Engineer: The target is a bacterial protein with a rubredoxin-like domain, and the binder is a 71-residue minibinder.

Target: MKGFTCKVCSFISINGSAPDKCPVCGAPKTSFEEKADAIKTAKDPKNLSELEKKHIPVIKVVRTCGLIPEGCLDAHVRVGEIQHPMQKEHYILHVDFYVDNEFISRIILTPDRLNPAGALHLKAKSGRLTAVELCNLHGAWIAEVNL

Starting binder: GLKEKLELVDYIKEYAKKYKGYEYHILNIEDNGKEILANVNLYDEEKDDVKQILFRYDYKKKEFSLEILKN

This is the structural model for those sequences.
């Protein structure tokens, strides 16, 4: 899957262009590299390999929120259908979240303290939520759900 | 600063070309004003082989270097 990758922080623009500034680290547009294979995807969505099951994020949207009283959706992500390891030699560095292909937040993960999972409290609006995770060995992988 | 970080990324990219079949991943870049350090994995999925390399730019010497931490 094509994307525009920030050379400094590995953010991937998925909206068809490099931004004027990286929304994660602030690096300029000239810090981006277009890559045809920026993001790995399933070969056959109906028959995932073990590698694909460990890396394709699983997103669950919960339409009730116990913390934000009104207008909240909780988005939970885990990497992946089979839980990915979180070890110094093999772990998930971060999960980037997008709504309608525009970056909204990065959850940075550390292998000694965190499971390969995260959650955001979204304002209750329609749209398409995308998660892109980066594995230190196996590259970047993507999943999407409708809000 | 940013110029030197991008030059270090170019140095990493050129070094990685020596290892056909490996993908590089920059795990972090840290700049303390004396040096820039980048921790990098080179990974070949077919061989299941990882190399861990620390790349460095020294501001005083204006030199790039590397140290292989795991080969």
């Amino acid at each position: 899957m094509k994307g525009f990758t920030c050379k400094v922080c590995s953010f991937i623009s998925i909206n068809g262009s490099a931004p004027d500034k990286c929304p994660v680290c602030g690096a300029p547009k000239t810090s981006f590299e277009e890559k045809a294979d920026a993001i790995k995807t399933a070969k056959d969505p109906k028959n995932l390999s073990e590698l694909e099951k460990k890396h394709i994020p699983v997103i669950k949207v919960v339409r009730t929120c116990g913390l934000i009283p009104e207008g909240c959706l909780d988005a939970h992500v885990r990497v992946g259908e089979i839980q990915h390891p979180m070890q110094k030699e093999h772990y998930i560095l971060h999960v980037d979240f997008y709504v309608d292909n525009e970056f909204i937040s990065r959850i940075i993960l550390t292998p000694d303290r965190l499971n390969p999972a995260g959650a955001l409290h979204l304002k209750a609006k329609s749209g398409r939520l995308t998660a892109v995770e980066l594995c230190n060995l196996h590259g970047a992988w993507i999943a999407e759900v409708n809000l | 600063g940013l110029k030197e970080k991008l030059e270090l990324v170019d140095y990493i990219k050129e070094y990685a070309k020596k290892y056909k079949g490996y993908e590089y991943h920059i795990l972090n870049i840290e700049d303390n004003g004396k040096e820039i350090l980048a921790n990098v994995n080179l990974y070949d999925e077919e061989k299941d082989d990882v190399k861990q390399i620390l790349f460095r730019y020294d501001y005083k010497k204006k030199e790039f270097s590397l140290e292989i931490l795991k080969n």

Where do they meet?

Analyst: The binder's first helix lies against target K7, A27, P28, S31 and E33. Its strands cover target V8, L93 and the loop from N136 to H138. All the structures and binding outcomes here are predicted, not measured.

Engineer: What does L6A do in the binder's first helix?

Analyst: It is predicted to leave binding about the same. L6 rests against target S31, while alanine only grazes S31 and V8. Binder K5 now meets target V8, and binder D10 forms a salt bridge with target K7, which may compensate. We keep leucine.

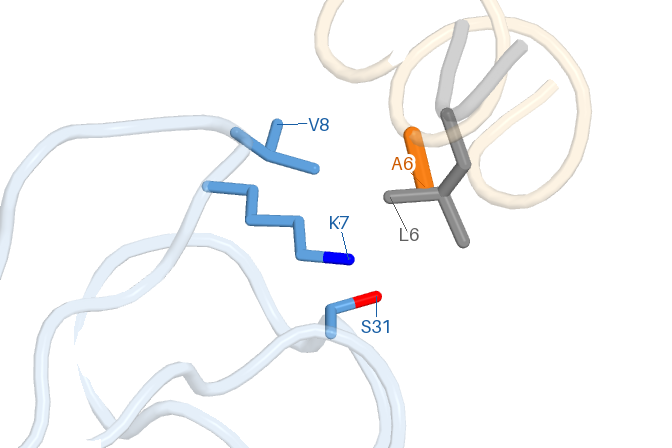
L6A beside target K7, V8 and S31, with the old side chain gray, the new one orange and target residues blue. Each close-up shows one of several predicted models, with close polar atoms joined by dashes; the text follows the consensus of the predictions, so the two can differ.

Engineer: And L6Q at the same position?

Analyst: That change is predicted to impair binding. The variant has no reliable placement, so its contacts are unknown. Since alanine is tolerated, glutamine's polar amide is a likelier problem than the loss of leucine's bulk against target S31.

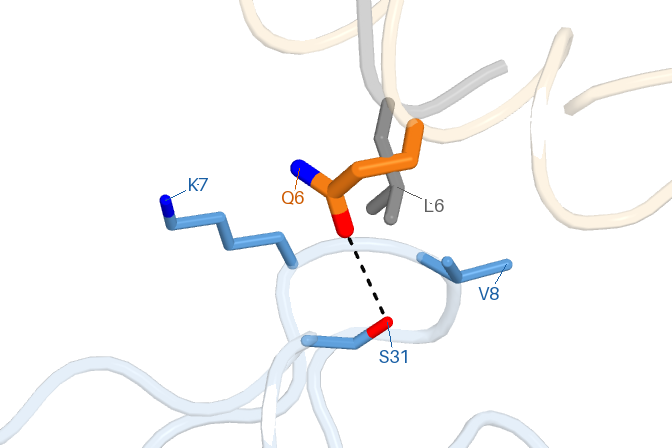
L6Q with target K7, V8 and S31.

Engineer: What about V9E, a turn along the helix?

Analyst: Glutamate is predicted to impair binding. Valine lies against target K7, and although an acid could pair with that lysine, no dependable complex emerges. Nonpolar contact may matter more here than charge.

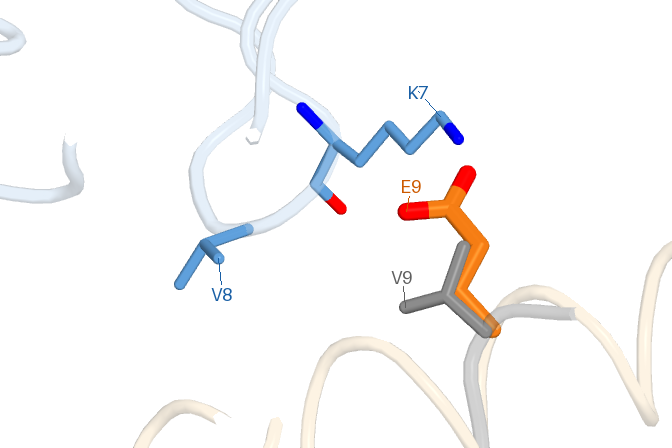
V9E near target K7 and V8.

Engineer: How does D44N fare in the second strand?

Analyst: Predicted binding is essentially unchanged. Neither side chain keeps a contact with the target, which probably explains why removing the charge matters little. D44 stays.

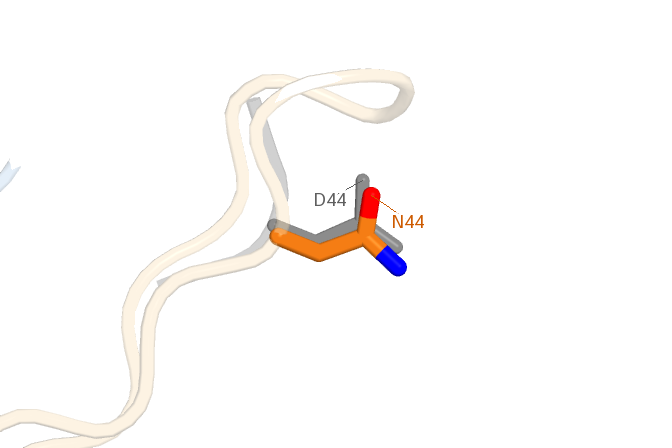
D44N, with no target residue near enough to draw.

Engineer: Back in the helix, what about D10Q?

Analyst: It is predicted to impair binding. D10 only brushes target K7, and the variant cannot be placed with confidence. Losing an attraction to that lysine might contribute, but so faint a contact doesn't settle it.

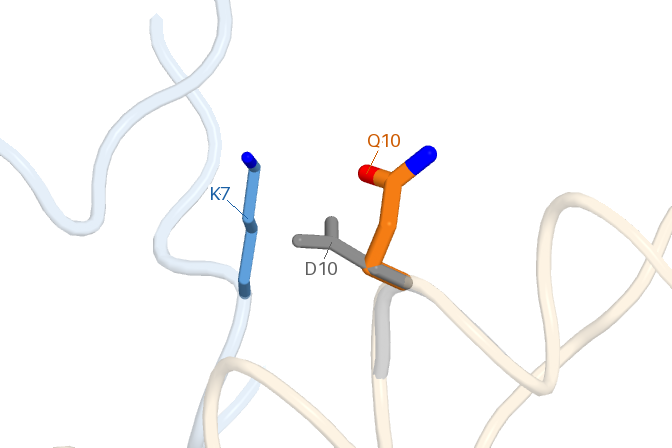
D10Q laid onto the earlier design's pose, with target K7.

Engineer: What happens with E23I in the first strand?

Analyst: Isoleucine is predicted to impair binding. E23 just reaches target K40, and replacing it with a hydrocarbon leaves the binder's placement uncertain. The negative charge may be useful even without close contact.

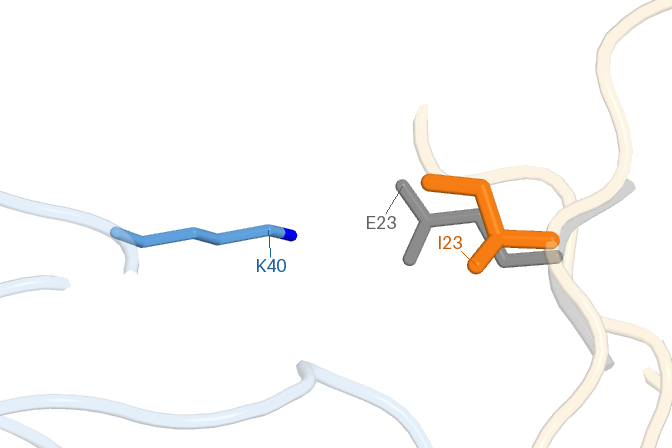
E23I beside target K40.

Engineer: And L27E, farther along that strand?

Analyst: This change is predicted to improve binding. Leucine sits against target L93 and N136. Glutamate gives up L93 but stays against N136 and hydrogen-bonds to it, suggesting that this amide favors a polar partner. Elsewhere, binder D10 pairs with target K7, while binder H25 bonds to the backbone of target L137 and binder N41 touches that leucine. This variant becomes the best design so far.

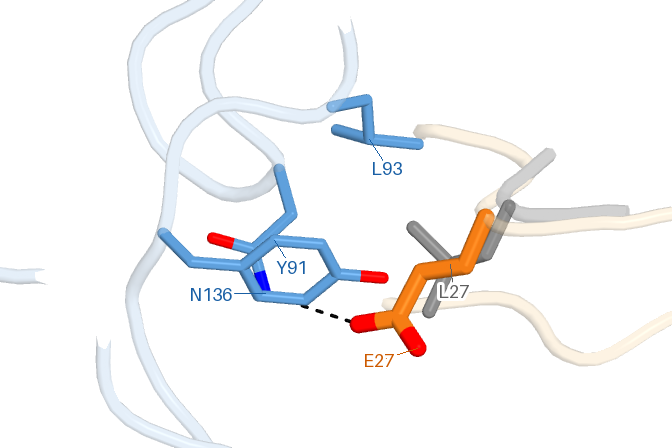
L27E with target Y91, L93 and N136.

Engineer: Building on that, what does Q52K do in the third strand?

Analyst: It makes no clear difference to predicted binding. Glutamine skims target E89, and lysine finds no lasting contact despite carrying the opposite charge to that glutamate. We keep Q52.

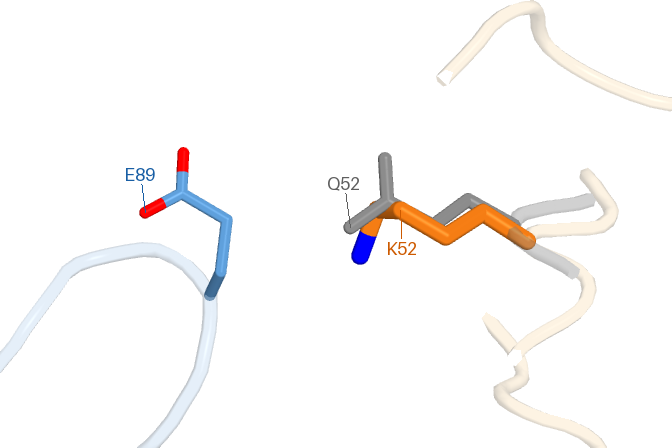
Q52K near target E89.

Engineer: What about reversing a charge with E23K?

Analyst: The reversal is predicted to impair binding. In the best design so far, E23 forms a salt bridge with target K40. Lysine pairs with target D37 instead, and binder E45 takes over K40. However, binder D10 loses its salt bridge and binder H25 its backbone bond, so the new pairings apparently don't repay the rearrangement.

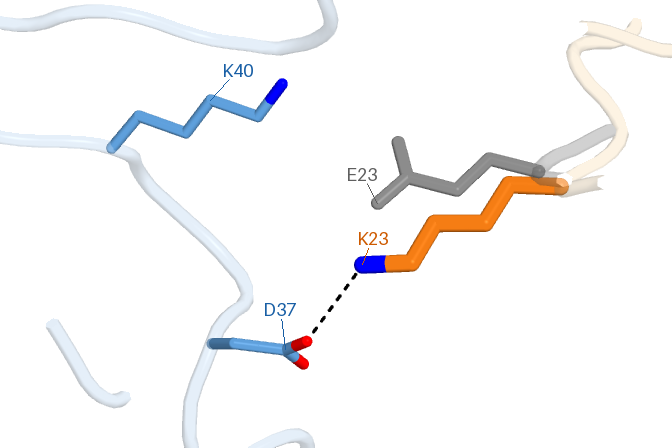
E23K with target D37 and K40.

Engineer: And the neutral version, E23Q?

Analyst: It is predicted to impair binding severely, and no trustworthy arrangement emerges. Glutamine has nearly glutamate's shape but cannot form the salt bridge to target K40. Together with isoleucine and lysine, it points to a need for negative charge here.

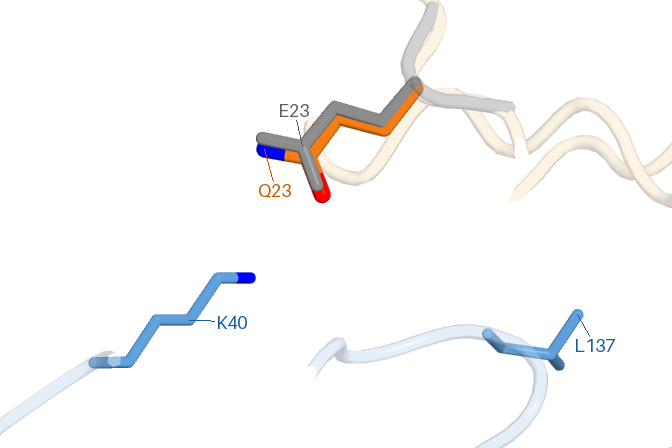
E23Q beside target K40 and L137.

Engineer: How does H25T do, also in the first strand?

Analyst: Threonine is predicted to improve binding. Histidine touches target N136 and L137 and bonds to the L137 backbone, whereas threonine only rests on N136. Those contacts don't explain the gain, though a small, beta-branched residue suits a strand and may fit more easily against the loop. H25T/L27E is now the best design so far.

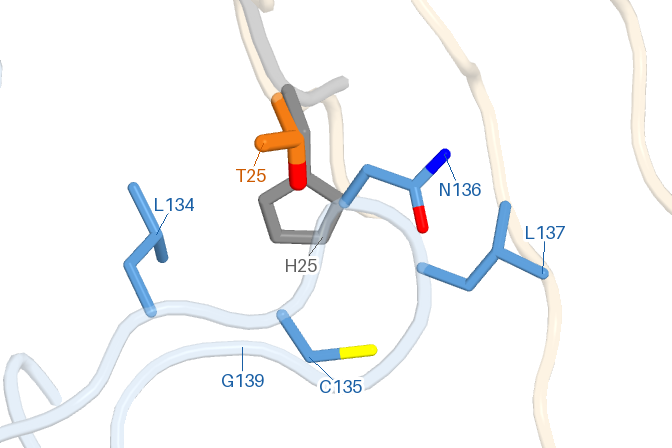
H25T with target L134, C135, N136, L137 and G139.

Engineer: What if that position becomes aromatic, with T25Y?

Analyst: That is predicted to impair binding sharply. Tyrosine keeps the contact with target N136 and also reaches L137 and G139, but binder E27 no longer lies against target Y91. The ring may be too bulky to let its neighbor settle.

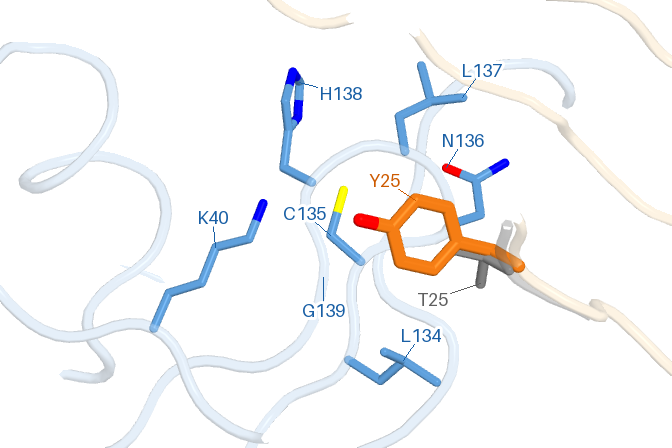
T25Y with target K40 and the stretch from L134 to G139.

Engineer: What about N41R in the second strand?

Analyst: Arginine is predicted to impair binding greatly. Like asparagine, it touches target L137, and it extends to target E89, bonding to its backbone. Meanwhile, binder E23 loses its salt bridge to target K40. In the helix, binder L6 replaces L2 on target P28, and binder V9 meets target V8. Accommodating the long side chain may shift the binder unfavorably.

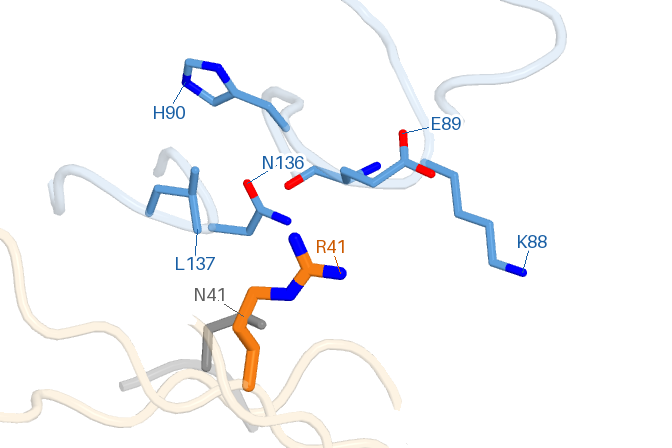
N41R with target K88, E89, H90, N136 and L137.

Engineer: And N41S?

Analyst: Serine is predicted to improve binding. It trades asparagine's contact with target L137 for a hydrogen bond to target N136. Binder E27 now bonds to target Y91 and touches L93, and binder Q52 bonds to the backbone of target K88. The helix loses its contact with target S31 and its salt bridges to K7 and E33, so better seating of the strands seems to outweigh those losses. We carry N41S forward.

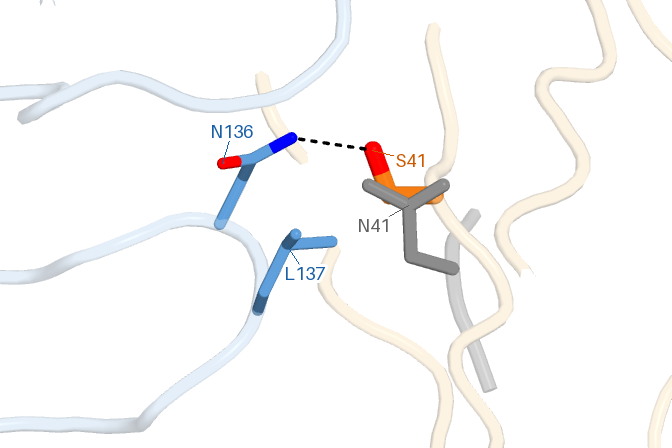
N41S beside target N136 and L137.

Engineer: What does Q52N do on that background?

Analyst: The change is predicted to impair binding. Glutamine bonds to the backbone of target K88 and lies against E89. Asparagine, one carbon shorter, holds neither, probably for lack of reach. Binder K70 also leaves target E89. Restored helix contacts with target S31 and E33, and binder T25 touching target L134, apparently don't compensate.

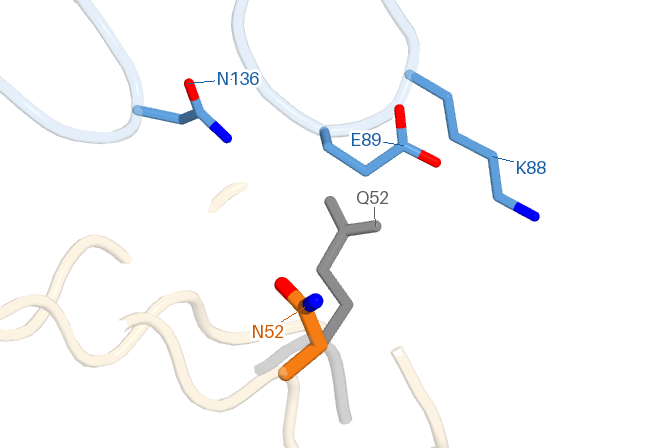
Q52N with target K88, E89 and N136.

Engineer: And T25L, back in the first strand?

Analyst: Leucine is predicted to impair binding substantially. It touches target L93, L134 and N136, but lacks the hydroxyl with which threonine can bond to the N136 backbone, a bond present in the best design so far. Binder S41 loses its bond to N136, and binder I29 leaves target V8. The helix contacts shift too, bringing binder K13 near the like-charged target K7. As with tyrosine, bulk may displace the neighbors.

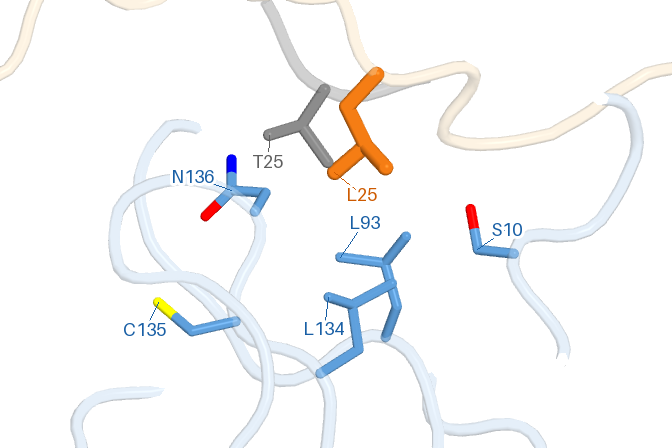
T25L with target S10, L93, L134, C135 and N136.

Engineer: Which design is best overall?

Analyst: H25T/L27E/N41S, which is predicted to improve binding greatly over the start and has a confidently modelled interface.

Its sequence: GLKEKLELVDYIKEYAKKYKGYEYTIENIEDNGKEILANVSLYDEEKDDVKQILFRYDYKKKEFSLEILKN

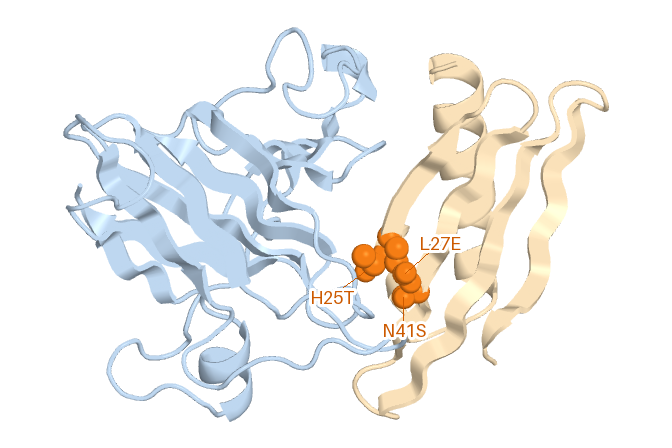
The final complex, with the target pale blue, the binder pale orange and the H25T/L27E/N41S side chains as orange spheres.

Engineer: So what does this target want from a binder?

Analyst: The predictions favor small hydroxyl side chains around target N136, with binder T25 bonding to its backbone and S41 also bonding to that residue. They favor glutamate at binder position 27, against target Y91 and L93, and an acid at 23, near target K40. At 52, glutamine has the reach for target K88 and E89, with binder K70 alongside.

Nonpolar contacts surround this polar center: binder L2 on target P28, I29 on target V8, and Y43 and V50 on target L137, though no variant tests those positions. The predictions argue against bulky residues at binder positions 25 and 41, removing the negative charge at 23, and shortening 52. In the starting helix, they also disfavor glutamine at 6 or 10 and glutamate at 9. A side chain that touches more of the target can still lower predicted binding when its neighbors lose their partners.